# Substitutions in a nanobody designed against a clostridial DUF7674 protein

The target is a DUF7674 domain-containing protein from Clostridia, possibly a single domain of it: MTSTKLNLKLIECFPEIKDVYYDETSWQDGDETGSHVVYADIFVPFIKEQITSKNEQKLSKVFNYIERLLELKDDYANEVVTLSVLESLLFDEDVDNSYFMKFAKLNTLKSIAEIIQNLEE

The starting nanobody, numbered sequentially rather than by an antibody scheme, is: QVQLQESGGGLVQAGGSLRLSCAASGNTFNFLLEGWYRQAPGKEREFVAGIFSYDIIVYADSVKGRFTISRDNAKNTVYLQMNSLKPEDTAVYYCAVFRSRIFRGGRPRVYWGQGTQVTVSS

Predicted complex (target, then binder):
Amino acid sequence: MTSTKLNLKLIECFPEIKDVYYDETSWQDGDETGSHVVYADIFVPFIKEQITSKNEQKLSKVFNYIERLLELKDDYANEVVTLSVLESLLFDEDVDNSYFMKFAKLNTLKSIAEIIQNLEE
Amino acid sequence: QVQLQESGGGLVQAGGSLRLSCAASGNTFNFLLEGWYRQAPGKEREFVAGIFSYDIIVYADSVKGRFTISRDNAKNTVYLQMNSLKPEDTAVYYCAVFRSRIFRGGRPRVYWGQGTQVTVSS
Repeated sequence: MTSTKLNLKLIECFPEIKDVYYDETSWQDGDETGSHVVYADIFVPFIKEQITSKNEQKLSKVFNYIERLLELKDDYANEVVTLSVLESLLFDEDVDNSYFMKFAKLNTLKSIAEIIQNLEE
Repeated sequence: QVQLQESGGGLVQAGGSLRLSCAASGNTFNFLLEGWYRQAPGKEREFVAGIFSYDIIVYADSVKGRFTISRDNAKNTVYLQMNSLKPEDTAVYYCAVFRSRIFRGGRPRVYWGQGTQVTVSS
């Protein structure tokens, strides 16, 4: 799918980030801004905020959304989720990795296992 | 530091069974994943089965229903029971653990075992 479609899916699911989204994308390519940028710079900070505040209802919604994207079997969406969202959260020094695992679903856990398989000690 | 020792590999006929063991020693706290990966000749390493935080168990589709992962916390040992083995399961099997950071500012790390060969003959 296109960056535009993937970006619009995000703000449809999470309308509370619309103001930040338009503010950050208006000086770039608007809705056509690359989804790696949008998800890394807008979605990931939003997720981290929910982890820090322990907003479990919102985290459940976040990880259900992530799981639904992975279920589409779309190469671009999966690449954005894996590299810009999951890898970012997994290696962020300020994120409680064990806490957010509570909300991860089956395909998300498989993607995390794939991130790990490519790591060296 | 964590050291991992695999055992239980070998040669088996198709339809047979093997049980792999992975004994962990050293600092064994804060594992987000304890699991098994495998690598067949000429292929990339692939996930087989794992125990994630909160005791959530995940299997690769290719082994689901045939393999069972389990853990003995008293022995710090993870097991992979492999039933109904197929020639396609032939690979070096690696135990892995993925640890969350121990201290603020530290990094999550993966630790790998040396691997154990599983060969399934037709």

All structures and binding outcomes described here are computational predictions, and none has been measured experimentally.

## The CDR1 and CDR3 contacts

Against the starting design, the L32F/G105L variant ties on predicted affinity. In CDR1, L32 lies against target N97, S98 and M101, and phenylalanine fits a similar site, exchanging S98 for F100. In CDR3, G105 only grazes target E93, and leucine finds no stable partner. The starting design is retained.

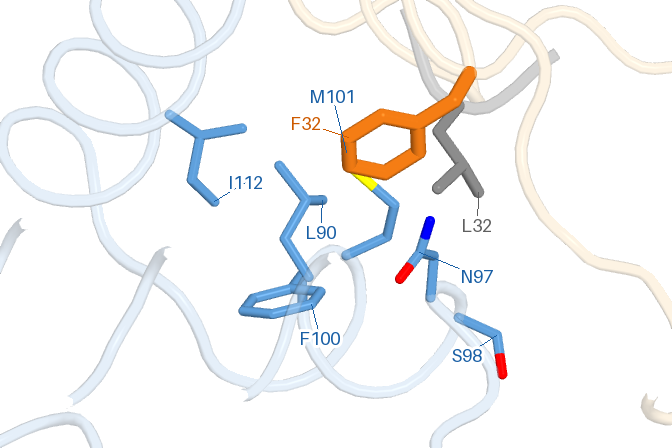
Binder L32F near target N97, S98, F100 and M101, with the old side chain gray, the new one orange and target residues blue. In every panel, a dashed line is a polar contact in that particular model; only those that persist from model to model count as bonds in the text.

S53K with F98V leaves the nanobody an equally good binder in the prediction. F98 in CDR3 covers a hydrophobic patch formed by target L90, F91, I116 and L119, of which the smaller valine reaches only I116. K53 in CDR2 settles against target S98, and new backbone hydrogen bonds from CDR3 to target D92 and E93 may offset the loss.

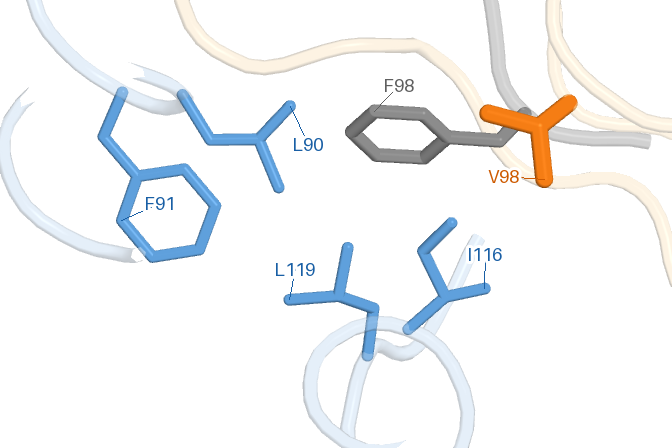
Binder F98V beside target L90, F91, I116 and L119.

L32Y and G105S, applied together, yield a far looser predicted binder. Tyrosine retains target S98 but gives up N97 and M101, while S105 makes no lasting contact. Framework W112 also loses its hydrogen bond to the target L119 backbone. Since phenylalanine was tolerated at 32, the added hydroxyl may be unwelcome, although the substitutions at 105 differ too.

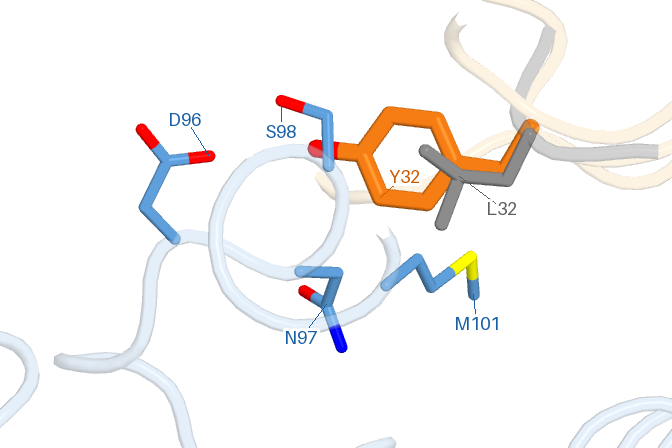
Binder L32Y beside target D96, N97, S98 and M101.

Judged against the best design so far, the R104H/V110F variant's modelled hold is much looser. V110 in CDR3 rests on target I116 and L119, whereas phenylalanine touches only L119, and nearby binder W112 loses its contacts. R104 merely brushes target D94, and histidine has no steady partner, so a ring too bulky for position 110 is the likelier explanation.

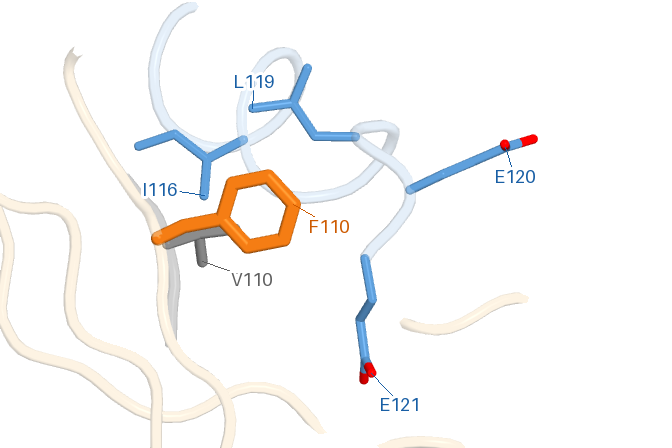
Binder V110F beside target I116, L119, E120 and E121.

For the Y59W/P108G variant, the interface is predicted to bind worse. Either aromatic at CDR2 position 59 scarcely reaches target K110. Glycine at 108 removes the proline's contact with target F91, from which binder F98 also separates. Lost nonpolar contact and a more flexible CDR3 could both contribute.

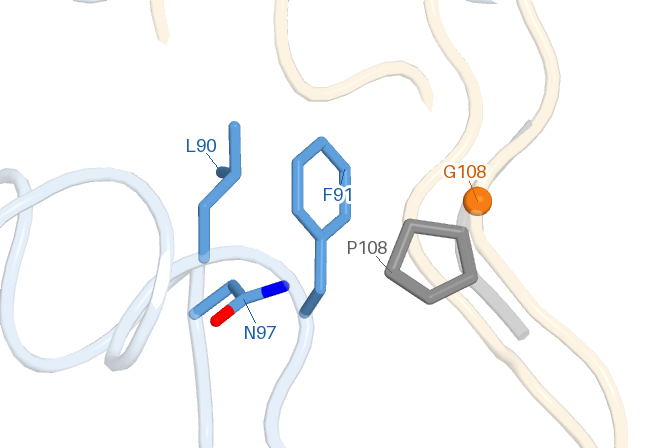
Binder P108G beside target L90, F91 and N97.

The L32T/F98W variant loses to the best design so far on predicted affinity. Threonine hydrogen-bonds to target S98 and keeps M101, but leaves N97. Tryptophan holds target L90 and I116 and reaches M101 at the expense of F91 and L119. The new polar bond and larger ring apparently do not repay the packing they replace.

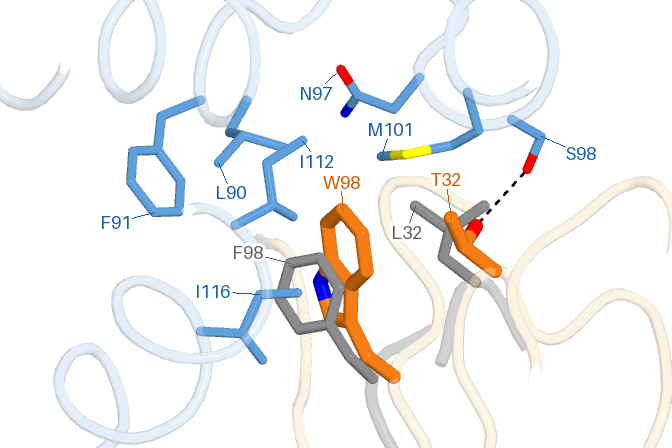
Binder F98W and L32T among target L90, F91, N97, S98, M101 and I116.

L33N with V110E leaves the nanobody a much weaker predicted binder, with no reliable placement on the target. Both original side chains, L33 in CDR1 and V110 in CDR3, lie against target I116. An amide and a carboxylate would be costly to bury on this nonpolar surface, though their separate effects are unknown.

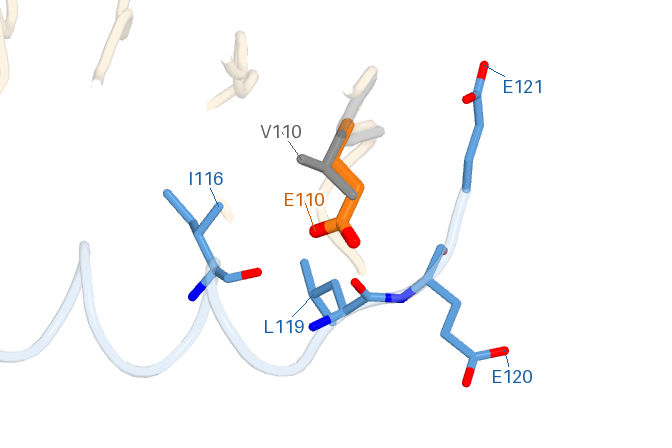
Binder V110E, laid onto the earlier design's pose, beside target I116, L119, E120 and E121.

## The acidic loop and its surroundings

Y54G and R101D, applied together, yield a predicted binder equivalent to the best design so far. Glycine gives up the CDR2 tyrosine's contact with target K102. Aspartate abandons the CDR3 arginine's packing on target E93 and its hydrogen bond to the V95 backbone. Binder F103 moves onto target F91 and E93, perhaps compensating.

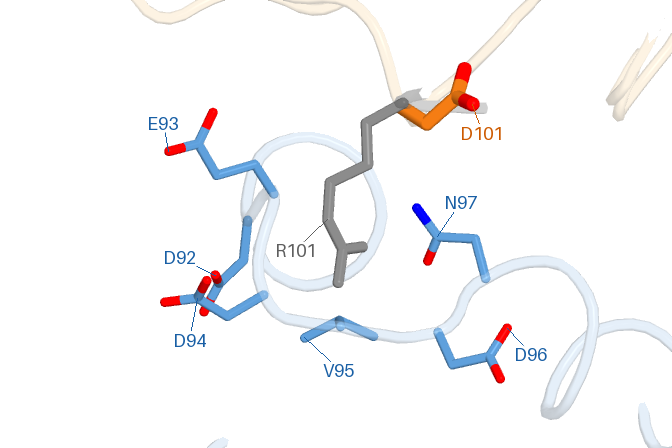
Binder R101D beside the target segment from D92 to N97.

The Y54L/R101H variant's modelled hold is neither firmer nor looser than that of the best design so far. Leucine preserves the contact with target K102, while histidine only skims target N97. R101 again seems dispensable, although its charge complements the acidic target loop.

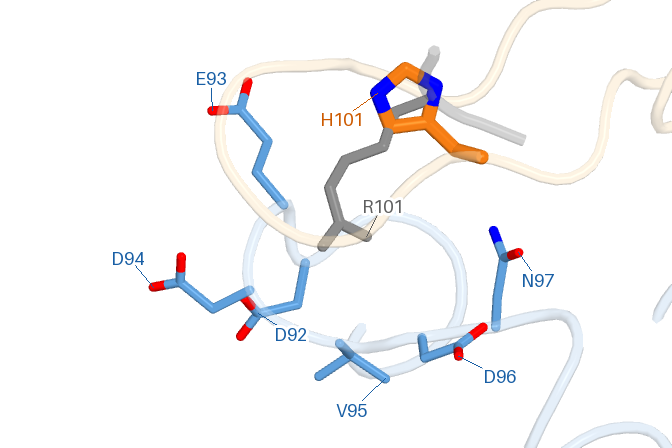
Binder R101H beside the target segment from D92 to N97.

For the L32F/F98L variant, the interface is predicted to bind worse. F32 contacts target L90, N97 and M101, but L98 keeps only I116 of the hydrophobic patch, and binder L33 slips off I116. The earlier tie with L32F points toward F98L. However, F98V was also tolerated, so a smaller side chain at 98 is not consistently costly.

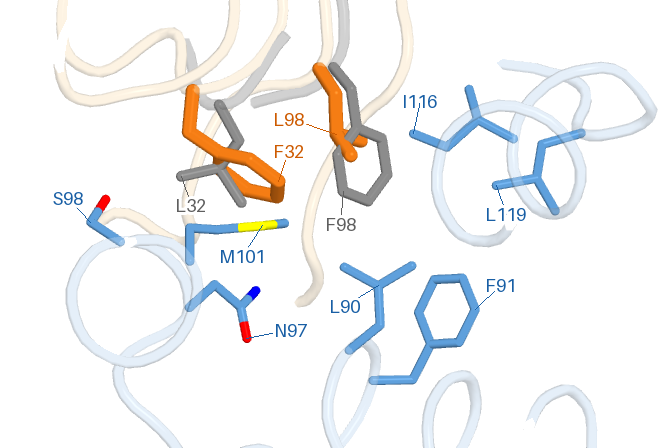
Binder L32F and F98L among target L90, F91, N97, M101, I116 and L119.

Against the best design so far, the R101D/P108V variant wins on predicted affinity. D101 has no steady target contact, and valine preserves the proline's packing on target F91. Binder R107 now forms a salt bridge with target E93, although binder F98 leaves F91 and L119. A rearranged CDR3 may explain the gain, and both substitutions are carried forward.

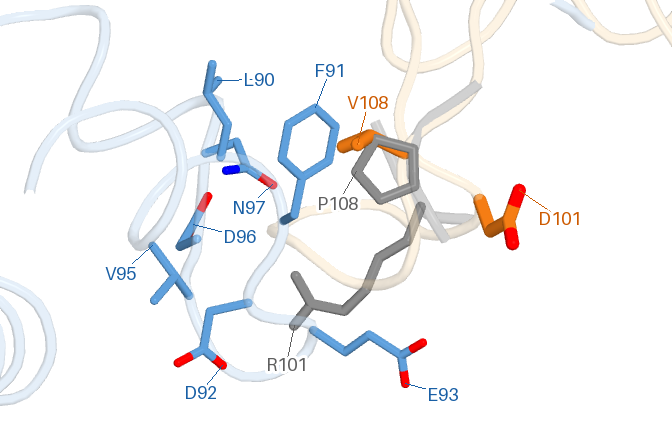
Binder R101D and P108V near target L90, F91, D92, E93, V95 and N97.

S53I with G106N leaves the nanobody a stronger predicted binder. S53 hardly reaches target M101, whereas isoleucine packs against both S98 and M101. G106 only skirts the acidic loop, whereas asparagine lies against target E93 and V95 and hydrogen-bonds to the E93 backbone. Either improved fit could account for the gain, and this variant becomes the best design so far.

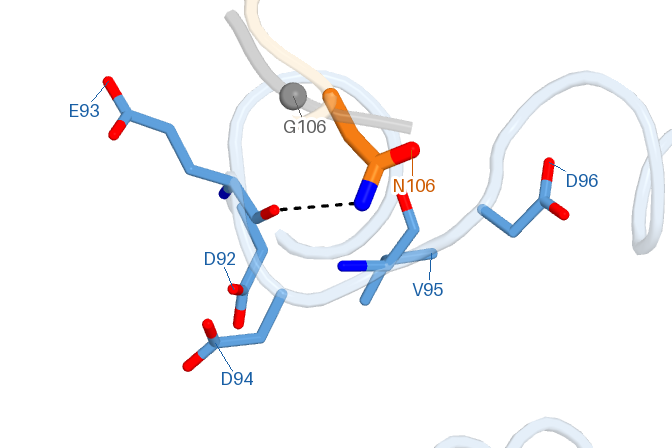
Binder G106N beside the target loop from D92 to D96.

## CDR2 and the flanking loops

F52H and N106K, applied together, yield a far looser predicted binder. F52 in CDR2 covers target L109, I112 and A113, while the more polar histidine keeps L109 and shifts toward M101. Adjacent binder I53 loses its packing. Lysine forfeits the asparagine's hydrogen bonds and finds no stable partner despite the nearby acidic residues.

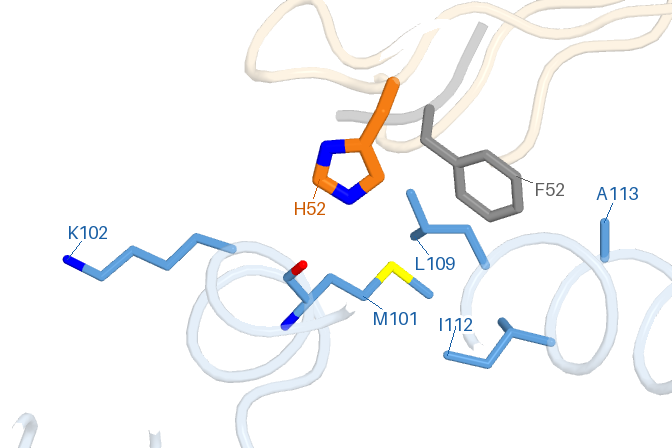
Binder F52H beside target M101, K102, L109, I112 and A113.

Judged against the best design so far, the L33A/Y54F variant's modelled hold is much looser, and its position on the target is uncertain. Alanine shortens a side chain that now rests on target A113. Phenylalanine lacks the hydroxyl of Y54, a residue that now hydrogen-bonds to the target S98 backbone. Position 54 accepted larger changes in the starting design, so L33A is the more probable cause.

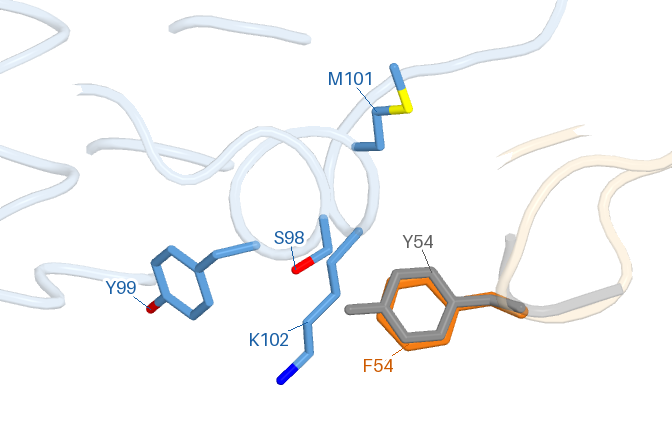
Binder Y54F, laid onto the earlier design's pose, beside target S98, Y99, M101 and K102.

For the I57V/Y111K variant, the interface is predicted to bind no differently. Either residue at CDR2 position 57 only grazes target L106. At the end of CDR3, lysine turns a marginal contact with target E121 into a salt bridge. Exposure to solvent at the target's terminus may limit its value, and neither substitution is retained.

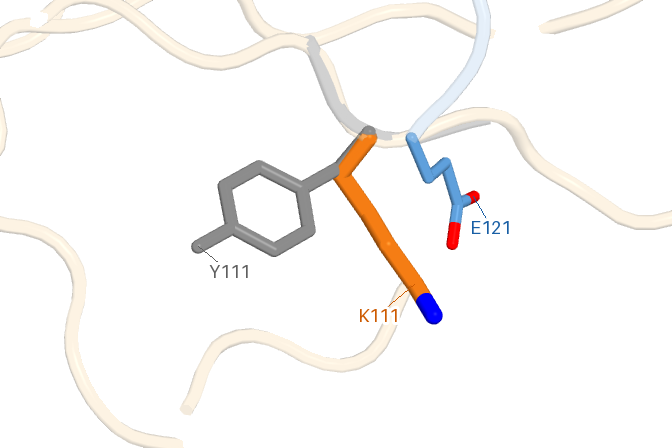
Binder Y111K beside target E121.

The V58D/Y111K variant loses heavily to the best design so far on predicted affinity. V58 in CDR2 packs against target L109 and K110. Aspartate forms a salt bridge with K110 but leaves L109, and the nanobody shifts, losing CDR1 contacts and the K111 salt bridge. Because Y111K was just tolerated, a charge at this partly nonpolar site is the likely cause.

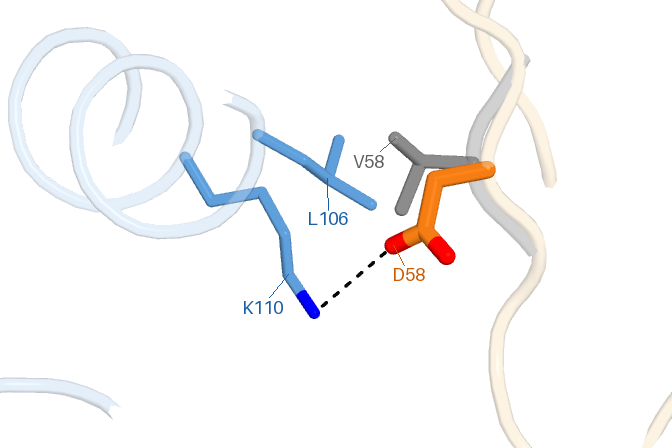
Binder V58D beside target L106 and K110, with the old binder laid onto the new pose.

F52S with V108I leaves the nanobody a weaker predicted binder. Isoleucine maintains the valine's contact with target F91, but serine retains only L109 of the ring's partners, losing target I112 and A113. Together with the histidine variant, this suggests that position 52 needs a large hydrophobic side chain.

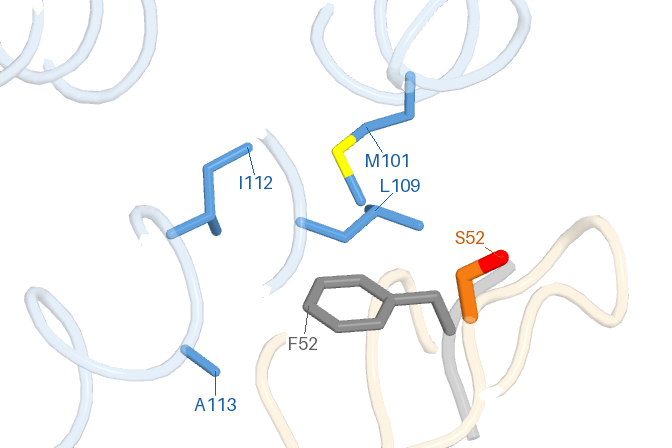
Binder F52S beside target M101, L109, I112 and A113.

F98L and N106G, applied together, yield a predicted binder equivalent to the best design so far. Leucine keeps target I116 and releases L90, which binder V108 takes up. Glycine gives up the hydrogen bonds to target E93. The contacts do not explain why this costs so little, but the tie hints that I53 contributed more than N106 to the earlier gain.

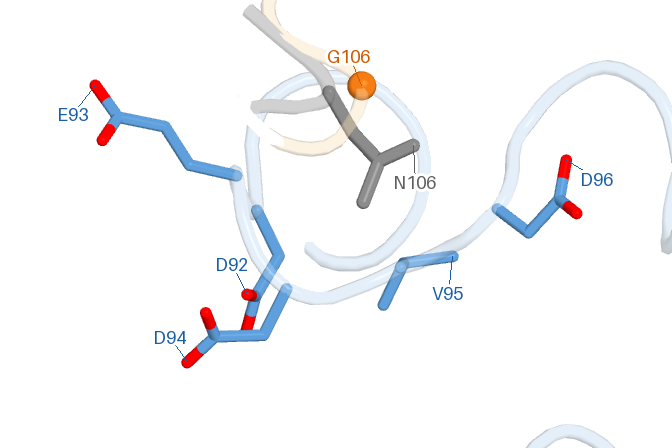
Binder N106G beside the target loop from D92 to D96.

## What the target asks of a binder

The best design overall carries S53I, R101D, G106N and P108V, and is predicted to bind better than the starting nanobody through a confidently modelled interface. Its sequence is: QVQLQESGGGLVQAGGSLRLSCAASGNTFNFLLEGWYRQAPGKEREFVAGIFIYDIIVYADSVKGRFTISRDNAKNTVYLQMNSLKPEDTAVYYCAVFRSDIFRGNRVRVYWGQGTQVTVSS

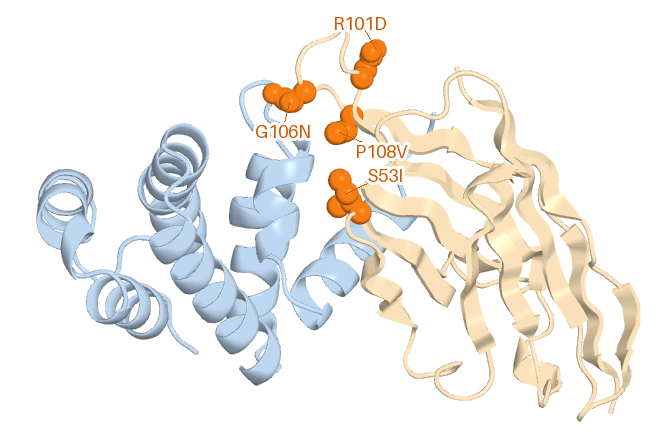
The final complex, with the target pale blue, the binder pale orange and the side chains that differ from the start as orange spheres.

The predictions favor nonpolar coverage of the target's helices, although paired substitutions make each assignment an inference. Binder F52 supplies a large ring over target L109, I112 and A113. Aliphatic side chains suit binder positions 33, 58 and 110, which meet target A113, L109 and the I116/L119 pair, respectively. Binder L32 and I53 cover target S98 and M101, and V108 covers F91. Position 98 needs to face target I116 with a hydrophobic group, but its preferred size depends on context.

Polar contacts surround this core. Framework Y37, R45, F47 and W112, never varied here, hydrogen-bond to the backbone of the target's C-terminal stretch, while binder D61 and R107 pair with target K110 and E93. Binder positions 101 and 106 appear more forgiving, as does 54 in the starting design.

The predictions disfavor small or polar replacements at binder positions 33 and 52, hydroxyl-bearing residues at 32, glycine at 108, a ring or charge at 110, and a salt bridge at 58 that displaces hydrophobic packing.